# Substitutions in a minibinder against a VOC domain-containing protein

The target is a VOC domain-containing protein from unclassified Spirochaetota.

Target sequence: MSERKIIQVGIVVSDLDRALKHYYELYGAGPWNIYTYGPPEMKNGTYRGKPSDWSALIGFTWLGDRQLEIIQPLKGPNIYYEFMEEKGEGLHHIKEWVDDPAATVEEYRRKGIQMIQSGEFDGSTFYYFDTEPFLGITVEITKSGGAKHRKPDRVYPES

Starting binder sequence: MIRIEGDRVELVFEMTDPDTGEEYEVTATLRAVGGTKPTEAQLEEIMAEAKKVPPGNVHTVIVEEAYRLGLDLMVLSVKPRPVAEVEAER

Backbone model:
């Protein structure tokens, strides 16, 4: 039984390659594993209560036991485009591992907080909640474990 | 190999990239935080799981396995290096 942790910070950008270069050169964050999220690799995508084929180009790196995630939205609509239209690029969400995602979804629903985007990638299902109006940031969850650890489509910087 | 000095833990192990067959030496540096230290058996379990994935995903697996085991480990760094490069330096 583990203490609660924010395991990831997610950032939305308009150009992933440019952002990764800045994070690497200015902040020293990297190397980055890069994936395309979307069909056919992403399954069961939803957006605001409806099935959706949204997609995004996403880079991940670890700073210790905290993950940085940089997201360039591709096919919308999706919550990343909502964010960019309203606020531009920037800090979008925090992510936490939970033991029982279904229970967490129901708990938020009872509090009047809707699940606003979901999908399954690499064996893991992730859920975003409409918490930003109340918390100033979007909350994401997934269950730990179960990831298949798919080889990244590419790595930045290369070798 | 497991080396524990105070609250610091160093893991050094070899693995094979399951996609390419290339051999890597991985060095992972961790720090036990809080009052509970990992056992050697728990660290062996973490290394066993880490050996099953591509080298670039090893960091992720170490974080995931520490969480699954309920360990308060801060992962400081994870550095996979091809064995050919390590041997060339010697």
């Amino acid at each position: 039984m583990s203490e609660r942790k924010i395991i990831q910070v997610g950032i939305v950008v308009s150009d992933l390659d440019r952002a990764l270069k800045h994070y690497y050169e200015l902040y020293g964050a990297g190397p980055w594993n890069i994936y395309t999220y979307g069909p056919p690799e992403m399954k069961n995508g939803t957006y605001r209560g409806k099935p959706s084929d949204w997609s995004a180009l996403i880079g991940f790196t670890w700073l210790g036991d905290r993950q940085l995630e940089i997201i360039q939205p591709l096919k919308g609509p999706n919550i990343y485009y909502e964010f960019m239209e309203e606020k531009g690029e920037g800090l979008h969400h925090i992510k936490e591992w939970v033991d029982d995602p279904a229970a967490t979804v129901e708990e938020y629903r009872r509090k009047g907080i809707q699940m606003i985007q979901s999908g399954e990638f690499d064996g893991s299902t992730f859920y975003y909640f409409d918490t930003e109006p109340f918390l100033g940031i979007t909350v994401e969850i997934t269950k730990s474990g179960g990831a298949k650890h798919r080889k990244p489509d590419r790595v930045y910087p290369e070798s | 190999m497991i080396r524990i000095e105070g609250d610091r833990v160093e893991l050094v192990f070899e693995m094979t990239d399951p996609d390419t067959g290339e051999e890597y030496e991985v060095t992972a540096t961790l720090r036990a935080v809080g009052g509970t230290k990992p056992t050697e058996a728990q660290l062996e379990e973490i290394m066993a799981e880490a050996k099953k994935v591509p080298p670039g995903n090893v960091h992720t697996v170490i974080v995931e396995e520490a969480y699954r085991l309920g360990l308060d480990l801060m992962v400081l760094s994870v550095k996979p290096r091809p064995v050919a490069e390590v041997e060339a330096e010697r």

All structures and binding outcomes here are computational estimates, and none has been measured.

## Trial 1: glutamate 64 to tyrosine

What happens when glutamate 64, in the binder's second helix, becomes tyrosine? Predicted binding is much weaker, and the starting design remains the current lead. Glu64 rests against the target's Trp97 and hydrogen-bonds to its His149. A bulky, neutral ring may be a poor substitute for that flexible acid, though the variant cannot be placed reliably on the target.

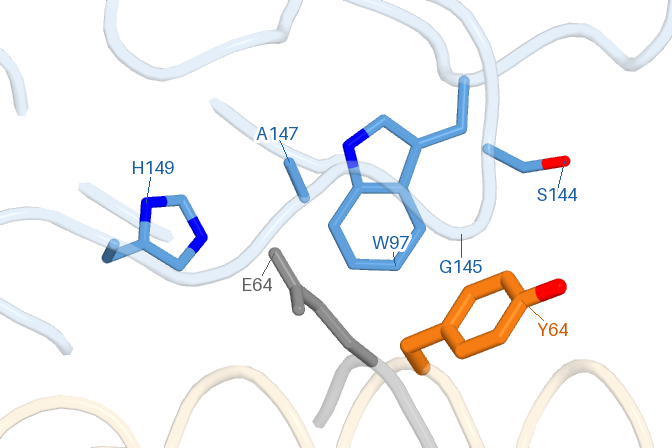
Glutamate 64 to tyrosine, with the old side chain gray, the new one orange, and target residues including Trp97 and His149 blue. These views use one predicted model apiece and draw its polar contacts as dashes; a bond that most other predictions lack is treated as absent in the text.

## Trial 2: tyrosine 67 to isoleucine

How does changing tyrosine 67 to isoleucine, a turn along the same helix, affect the binder? It lowers predicted affinity and is dropped. Tyr67 lies against the target's Ser2, Trp97 and Ser144, and its backbone hydrogen-bonds to Ser2. The new contacts are uncertain, but a branched side chain probably covers Trp97 less well than a flat ring.

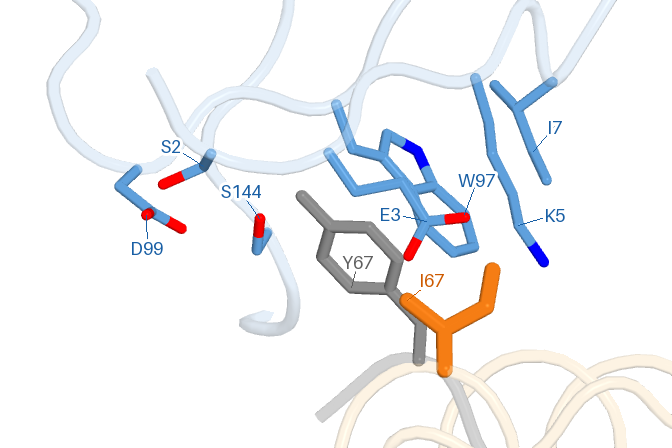
Tyrosine 67 to isoleucine, with the target's Ser2, Trp97 and Ser144.

## Trial 3: valine 63 to proline

What about valine 63 to proline, also in the binder's second helix? Predicted affinity is far lower, so valine stays. Val63 nestles among the target's Trp62, Asp65 and Trp97. Proline lacks the backbone amide hydrogen that helices rely on and may distort this segment, although there is no dependable model of the complex to confirm it.

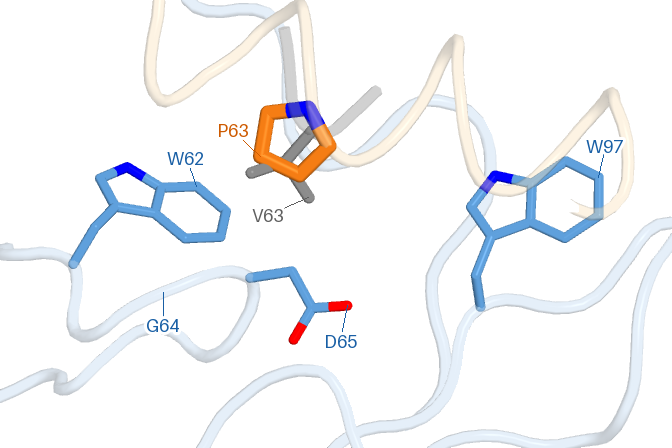
Valine 63 to proline, with the target's Trp62, Asp65 and Trp97.

## Trial 4: glutamate 64 to valine and tyrosine 67 to valine

What if the binder's glutamate 64 and tyrosine 67 both become valine? The pair gives much weaker predicted binding and is discarded. Both original residues touch the target's Trp97, and valine is shorter and less favorable in helices. With the binding geometry unresolved and the substitutions made together, the loss cannot be assigned to either.

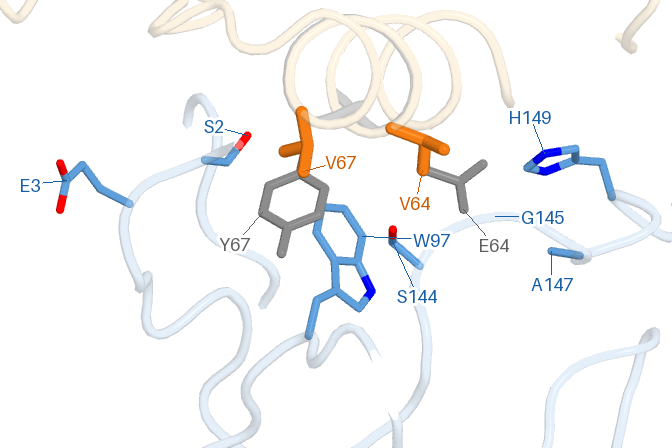
Glutamate 64 to valine and tyrosine 67 to valine, overlaid on the earlier design's pose, with the target's Ser2, Trp97 and His149.

## Trial 5: tyrosine 67 to leucine

How does the binder fare with tyrosine 67 to leucine? Its predicted binding is far weaker, and Tyr67 stays. No trustworthy placement emerges. Because leucine suits helices well, the result suggests that helix preference and hydrophobicity cannot replace a ring beside the target's Trp97.

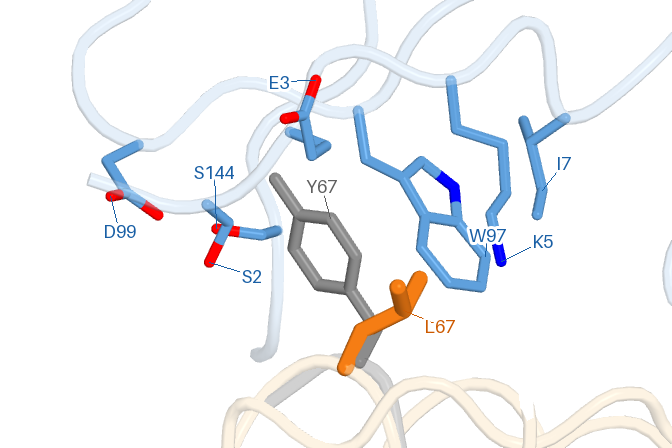
Tyrosine 67 to leucine, with the target's Ser2, Trp97 and Ser144.

## Trial 6: methionine 74 to alanine

What does methionine 74 to alanine do in the binder's fourth strand? Predicted affinity is about the same, and the current lead stands. Met74 only grazes the target's Asp65, and alanine makes no lasting contact, so the long side chain seems to contribute little.

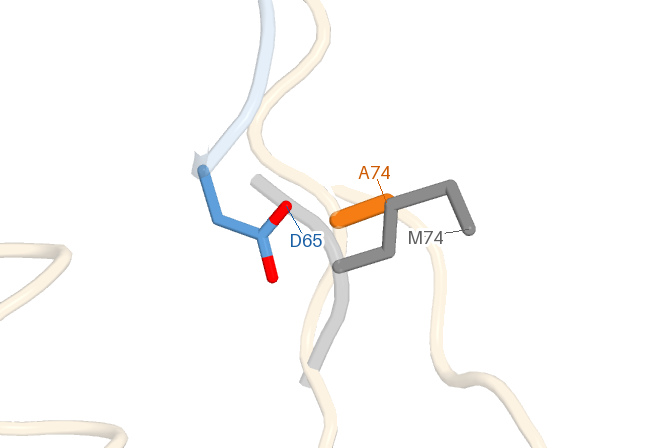
Methionine 74 to alanine, with the target's Asp65.

## Trial 7: proline 54 to tyrosine

What follows from proline 54 to tyrosine, in the loop before the binder's second helix? Predicted binding is stronger, and this variant becomes the current lead. Pro54 touches the target's Lys151, whereas tyrosine reaches both Lys151 and Pro152. The broad ring plausibly covers more of the nonpolar surface offered by the lysine's carbon chain and its neighbor.

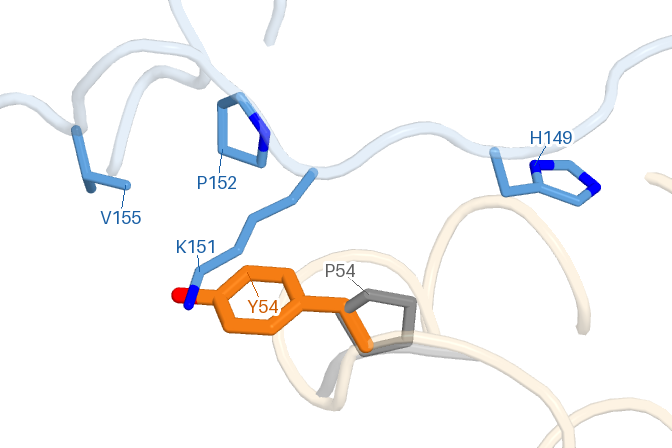
Proline 54 to tyrosine, with the target's Lys151 and Pro152.

## Trial 8: valine 63 to leucine

Where does valine 63 to leucine take the binder? Predicted affinity is lower, so it is not kept. Leucine meets the same target residues, Trp62, Asp65 and Trp97, and the binder's Tyr67 even gains a hydrogen bond to the Trp97 backbone. These contacts do not explain the loss, though the space may fit valine's shape better.

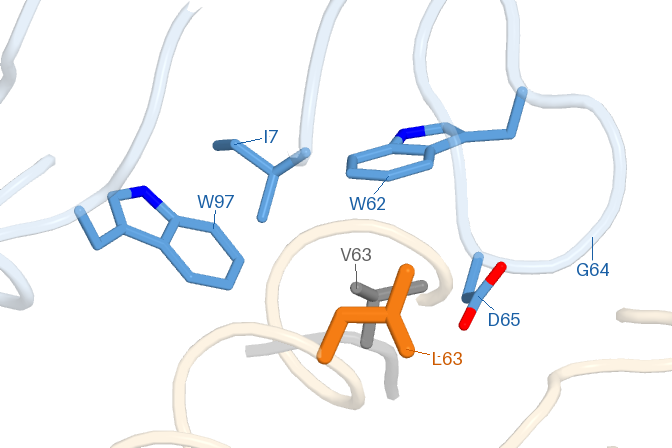
Valine 63 to leucine, with the target's Trp62, Asp65 and Trp97.

## Trial 9: valine 63 to threonine and arginine 68 to glutamate

How do valine 63 to threonine and arginine 68 to glutamate act together in the binder's second helix? Predicted binding is weaker, and neither is retained. Threonine keeps the target's Trp62 and Trp97 but loses Asp65. Glu68 touches and hydrogen-bonds to the target's Ser144, where arginine had no stable partner. A hydroxyl between tryptophans may be costly, but this trial does not isolate it.

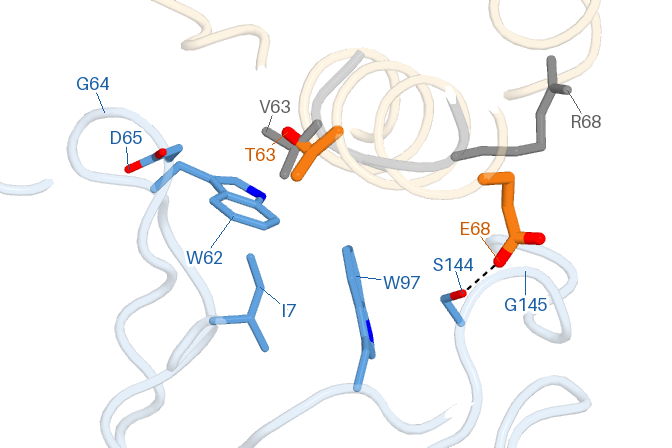
Valine 63 to threonine and arginine 68 to glutamate, with the target's Trp62, Trp97 and Ser144.

## Trial 10: lysine 51 to alanine and glycine 56 to alanine

What comes of lysine 51 to alanine in the binder's first helix, with glycine 56 to alanine in its second? Predicted affinity is higher, and both join Tyr54 in the current lead. Position 51 has no persistent target contact either way. Ala56 keeps the backbone hydrogen bond to the target's Asn33 and adds packing against its Pro152.

Elsewhere, the binder's Glu64 settles against the target's His149, while the binder's Asn57 loses hydrogen bonds to the target's Asn33 and the backbone of His149 and Arg150. Added packing and a steadier helix may outweigh those losses, but neither alanine can be credited alone.

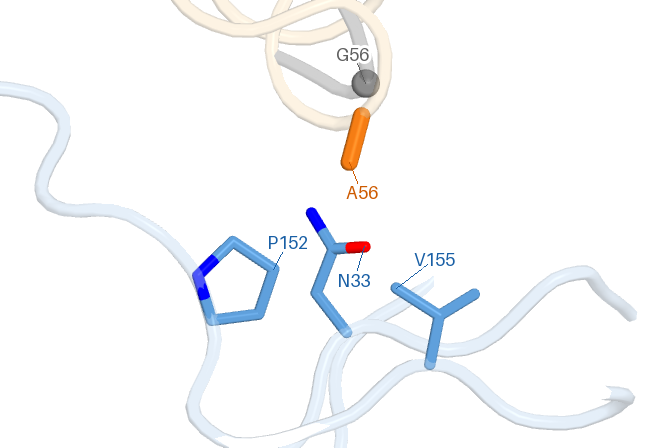
Glycine 56 to alanine, with the target's Asn33, Pro152 and Val155.

## Trial 11: valine 61 to alanine and tyrosine 67 to histidine

What happens with valine 61 to alanine and tyrosine 67 to histidine, both in the binder's second helix? Predicted binding is weaker, leaving the current lead in place. Ala61 only brushes the target's His149, against which valine packed. His67 keeps the target's Trp97 and hydrogen-bonds to Ser144 but loses Ser2. The binder's Glu64 also lets go of His149, although its Thr60 gains contact there. Loosening around His149 may matter, but the two substitutions' effects are entangled.

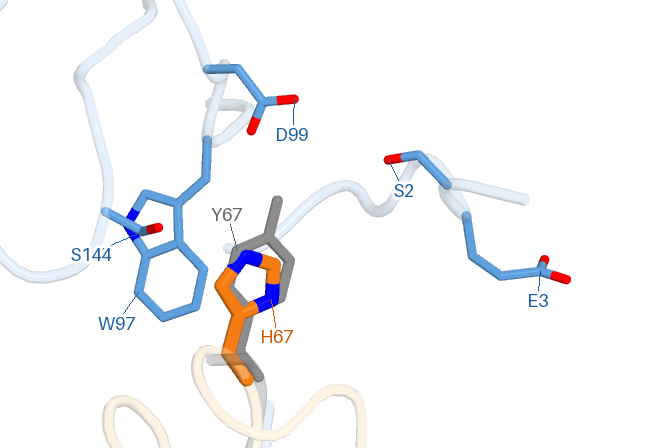
Tyrosine 67 to histidine, with the target's Ser2, Trp97 and Ser144.

## Trial 12: alanine 66 to leucine

What is the effect of alanine 66 to leucine in the same binder helix? Predicted binding is stronger, and Leu66 enters the current lead. Neither residue holds a target contact, so the effect is probably indirect, perhaps through packing within the binder. The binder's Asn57 regains its hydrogen bond to the target's Asn33, and now lies against Lys148 and bonds to its backbone. Meanwhile, binder residues Val53, Asn57 and Val61 give up packing against the target's His149.

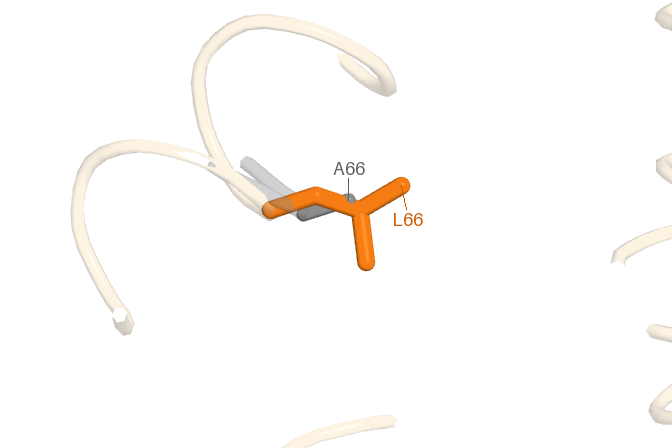
Alanine 66 to leucine, with no target residue near enough to be drawn.

## Trial 13: arginine 68 to glutamate

What does the binder's arginine 68 to glutamate do alone? Predicted affinity is essentially unchanged, so arginine stays. Glutamate skims the target's Ser144, where arginine makes no regular contact. This points toward Thr63 as the liability in trial 9, although the current lead has changed since then.

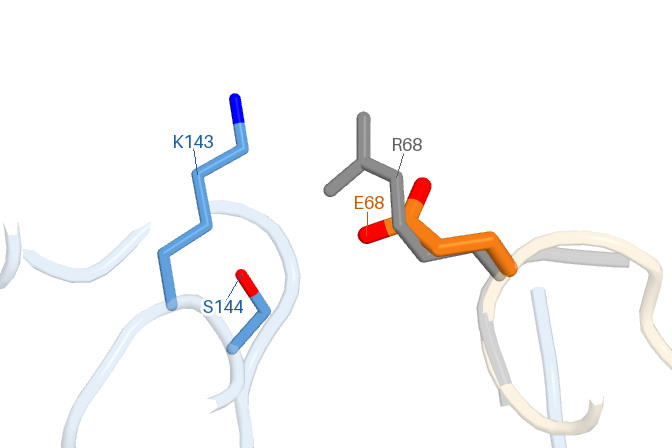
Arginine 68 to glutamate, with the target's Lys143 and Ser144.

## Trial 14: tyrosine 67 to histidine

And the binder's tyrosine 67 to histidine by itself? Predicted binding holds about level, and tyrosine is retained. In the current lead, Tyr67 touches the target's Ser2 and Trp97 and hydrogen-bonds to Ser2 and Asp99. Histidine keeps only the Trp97 contact. Set beside the isoleucine and leucine results, this suggests that an aromatic ring against Trp97 is what counts.

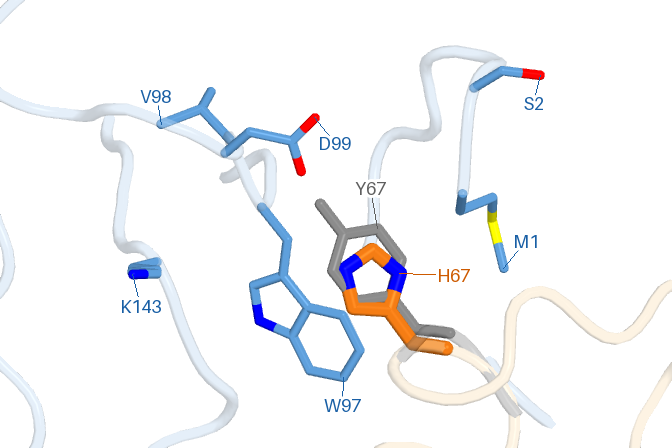
Tyrosine 67 to histidine, with the target's Ser2, Trp97 and Asp99.

## Trial 15: valine 61 to alanine and arginine 68 to glutamate

How does the binder respond to valine 61 to alanine with arginine 68 to glutamate? Predicted affinity is similar, and neither is adopted. Position 61 trades a glancing contact with the target's Lys148 for one with His149. Glu68 meets the target's Gly145 and hydrogen-bonds to its backbone, while the binder's Glu64 loses its packing against Lys148. These shifts may cancel or simply be minor.

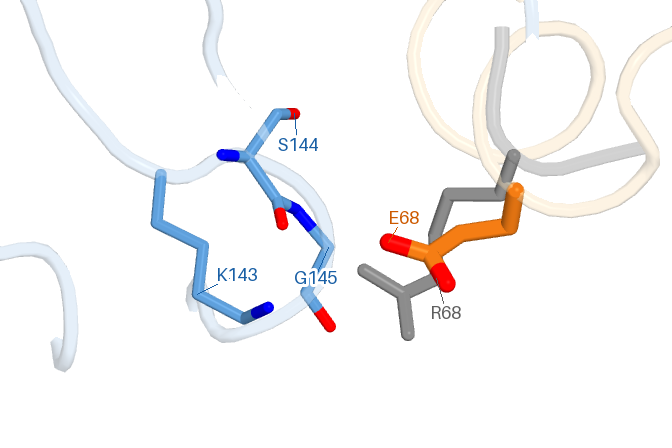
Arginine 68 to glutamate, with the target's Lys143, Ser144 and Gly145.

## Trial 16: valine 61 to alanine

What about the binder's valine 61 to alanine on its own? Predicted binding hardly moves, and valine stays. Only a faint contact with the target's Lys148 disappears. Each substitution from trial 11 is thus tolerated singly here, so that earlier loss may reflect their combination or the absence of Leu66.

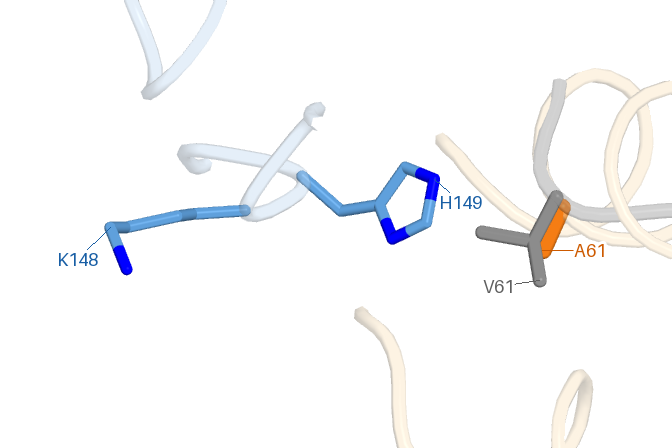
Valine 61 to alanine, with the target's Lys148 and His149.

## Trial 17: valine 9 to isoleucine

What results from valine 9 to isoleucine in the binder's second strand? Predicted affinity stays about the same, and the current lead is kept. Neither side chain engages the target, and the binder apparently accommodates the extra carbon.

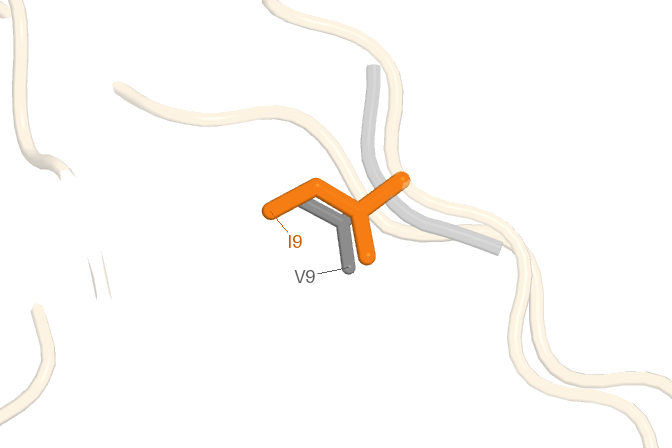
Valine 9 to isoleucine, with no target residue close enough to show.

## Trial 18: arginine 68 to glutamate and methionine 74 to serine

What if the binder combines arginine 68 to glutamate with methionine 74 to serine? Predicted binding is comparable, and the pair is not carried forward. Glu68 adds a hydrogen bond to the target's Ser144, and serine, like methionine, just reaches its Asp65. Binder residues Val53, Asn57 and Val61 return to the target's His149, while Asn57 and Thr60 leave its Lys148. This target loop seems to allow alternative contacts of similar worth.

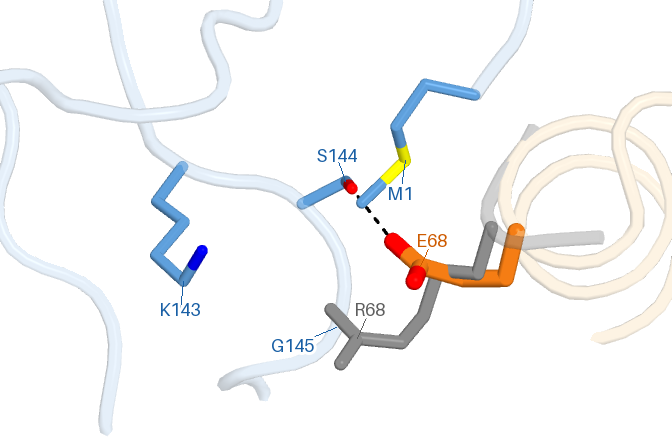
Arginine 68 to glutamate, with the target's Lys143, Ser144 and Gly145.

## The resulting design and the target's preferences

The best design comes from trial 12 and has much stronger predicted binding than the start. It carries lysine 51 to alanine, proline 54 to tyrosine, glycine 56 to alanine and alanine 66 to leucine.

Final binder sequence: MIRIEGDRVELVFEMTDPDTGEEYEVTATLRAVGGTKPTEAQLEEIMAEAAKVYPANVHTVIVEELYRLGLDLMVLSVKPRPVAEVEAER

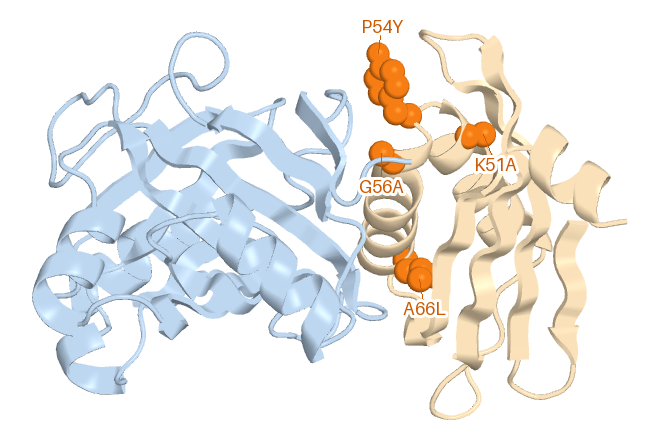
The whole final complex, with the target pale blue, the binder pale orange, and side chains that differ from the start as orange spheres.

What does this target want from a binder? In the confidently modelled final complex, the binder's second helix carries most of the interface, with His59, Thr60, Val63, Glu64 and Tyr67 covering the target's Trp62 and Trp97. The predictions favor a compact, nonpolar valine at 63 and an aromatic ring at 67. They also favor keeping glutamate at 64, which hydrogen-bonds to the target's Ser144 and forms a salt bridge with its Lys148.

Around that center, the binder's Tyr54 and Ala56 supply packing against the target's Lys151 and Pro152, and its Asp19 pairs with the charge of Lys151. The binder's Asn57 hydrogen-bonds to the target's Asn33, Tyr35 and loop backbone, while the backbone of binder Val75 bonds to target Asp65. Leucine is favored at binder position 66 despite having no steady target contact.

The substitutions tried at binder positions 9, 61, 68 and 74 offer no clear predicted gain, even when they add a hydrogen bond. The predictions favor avoiding proline, leucine and probably threonine at 63, tyrosine at 64, and aliphatic side chains in place of the ring at 67.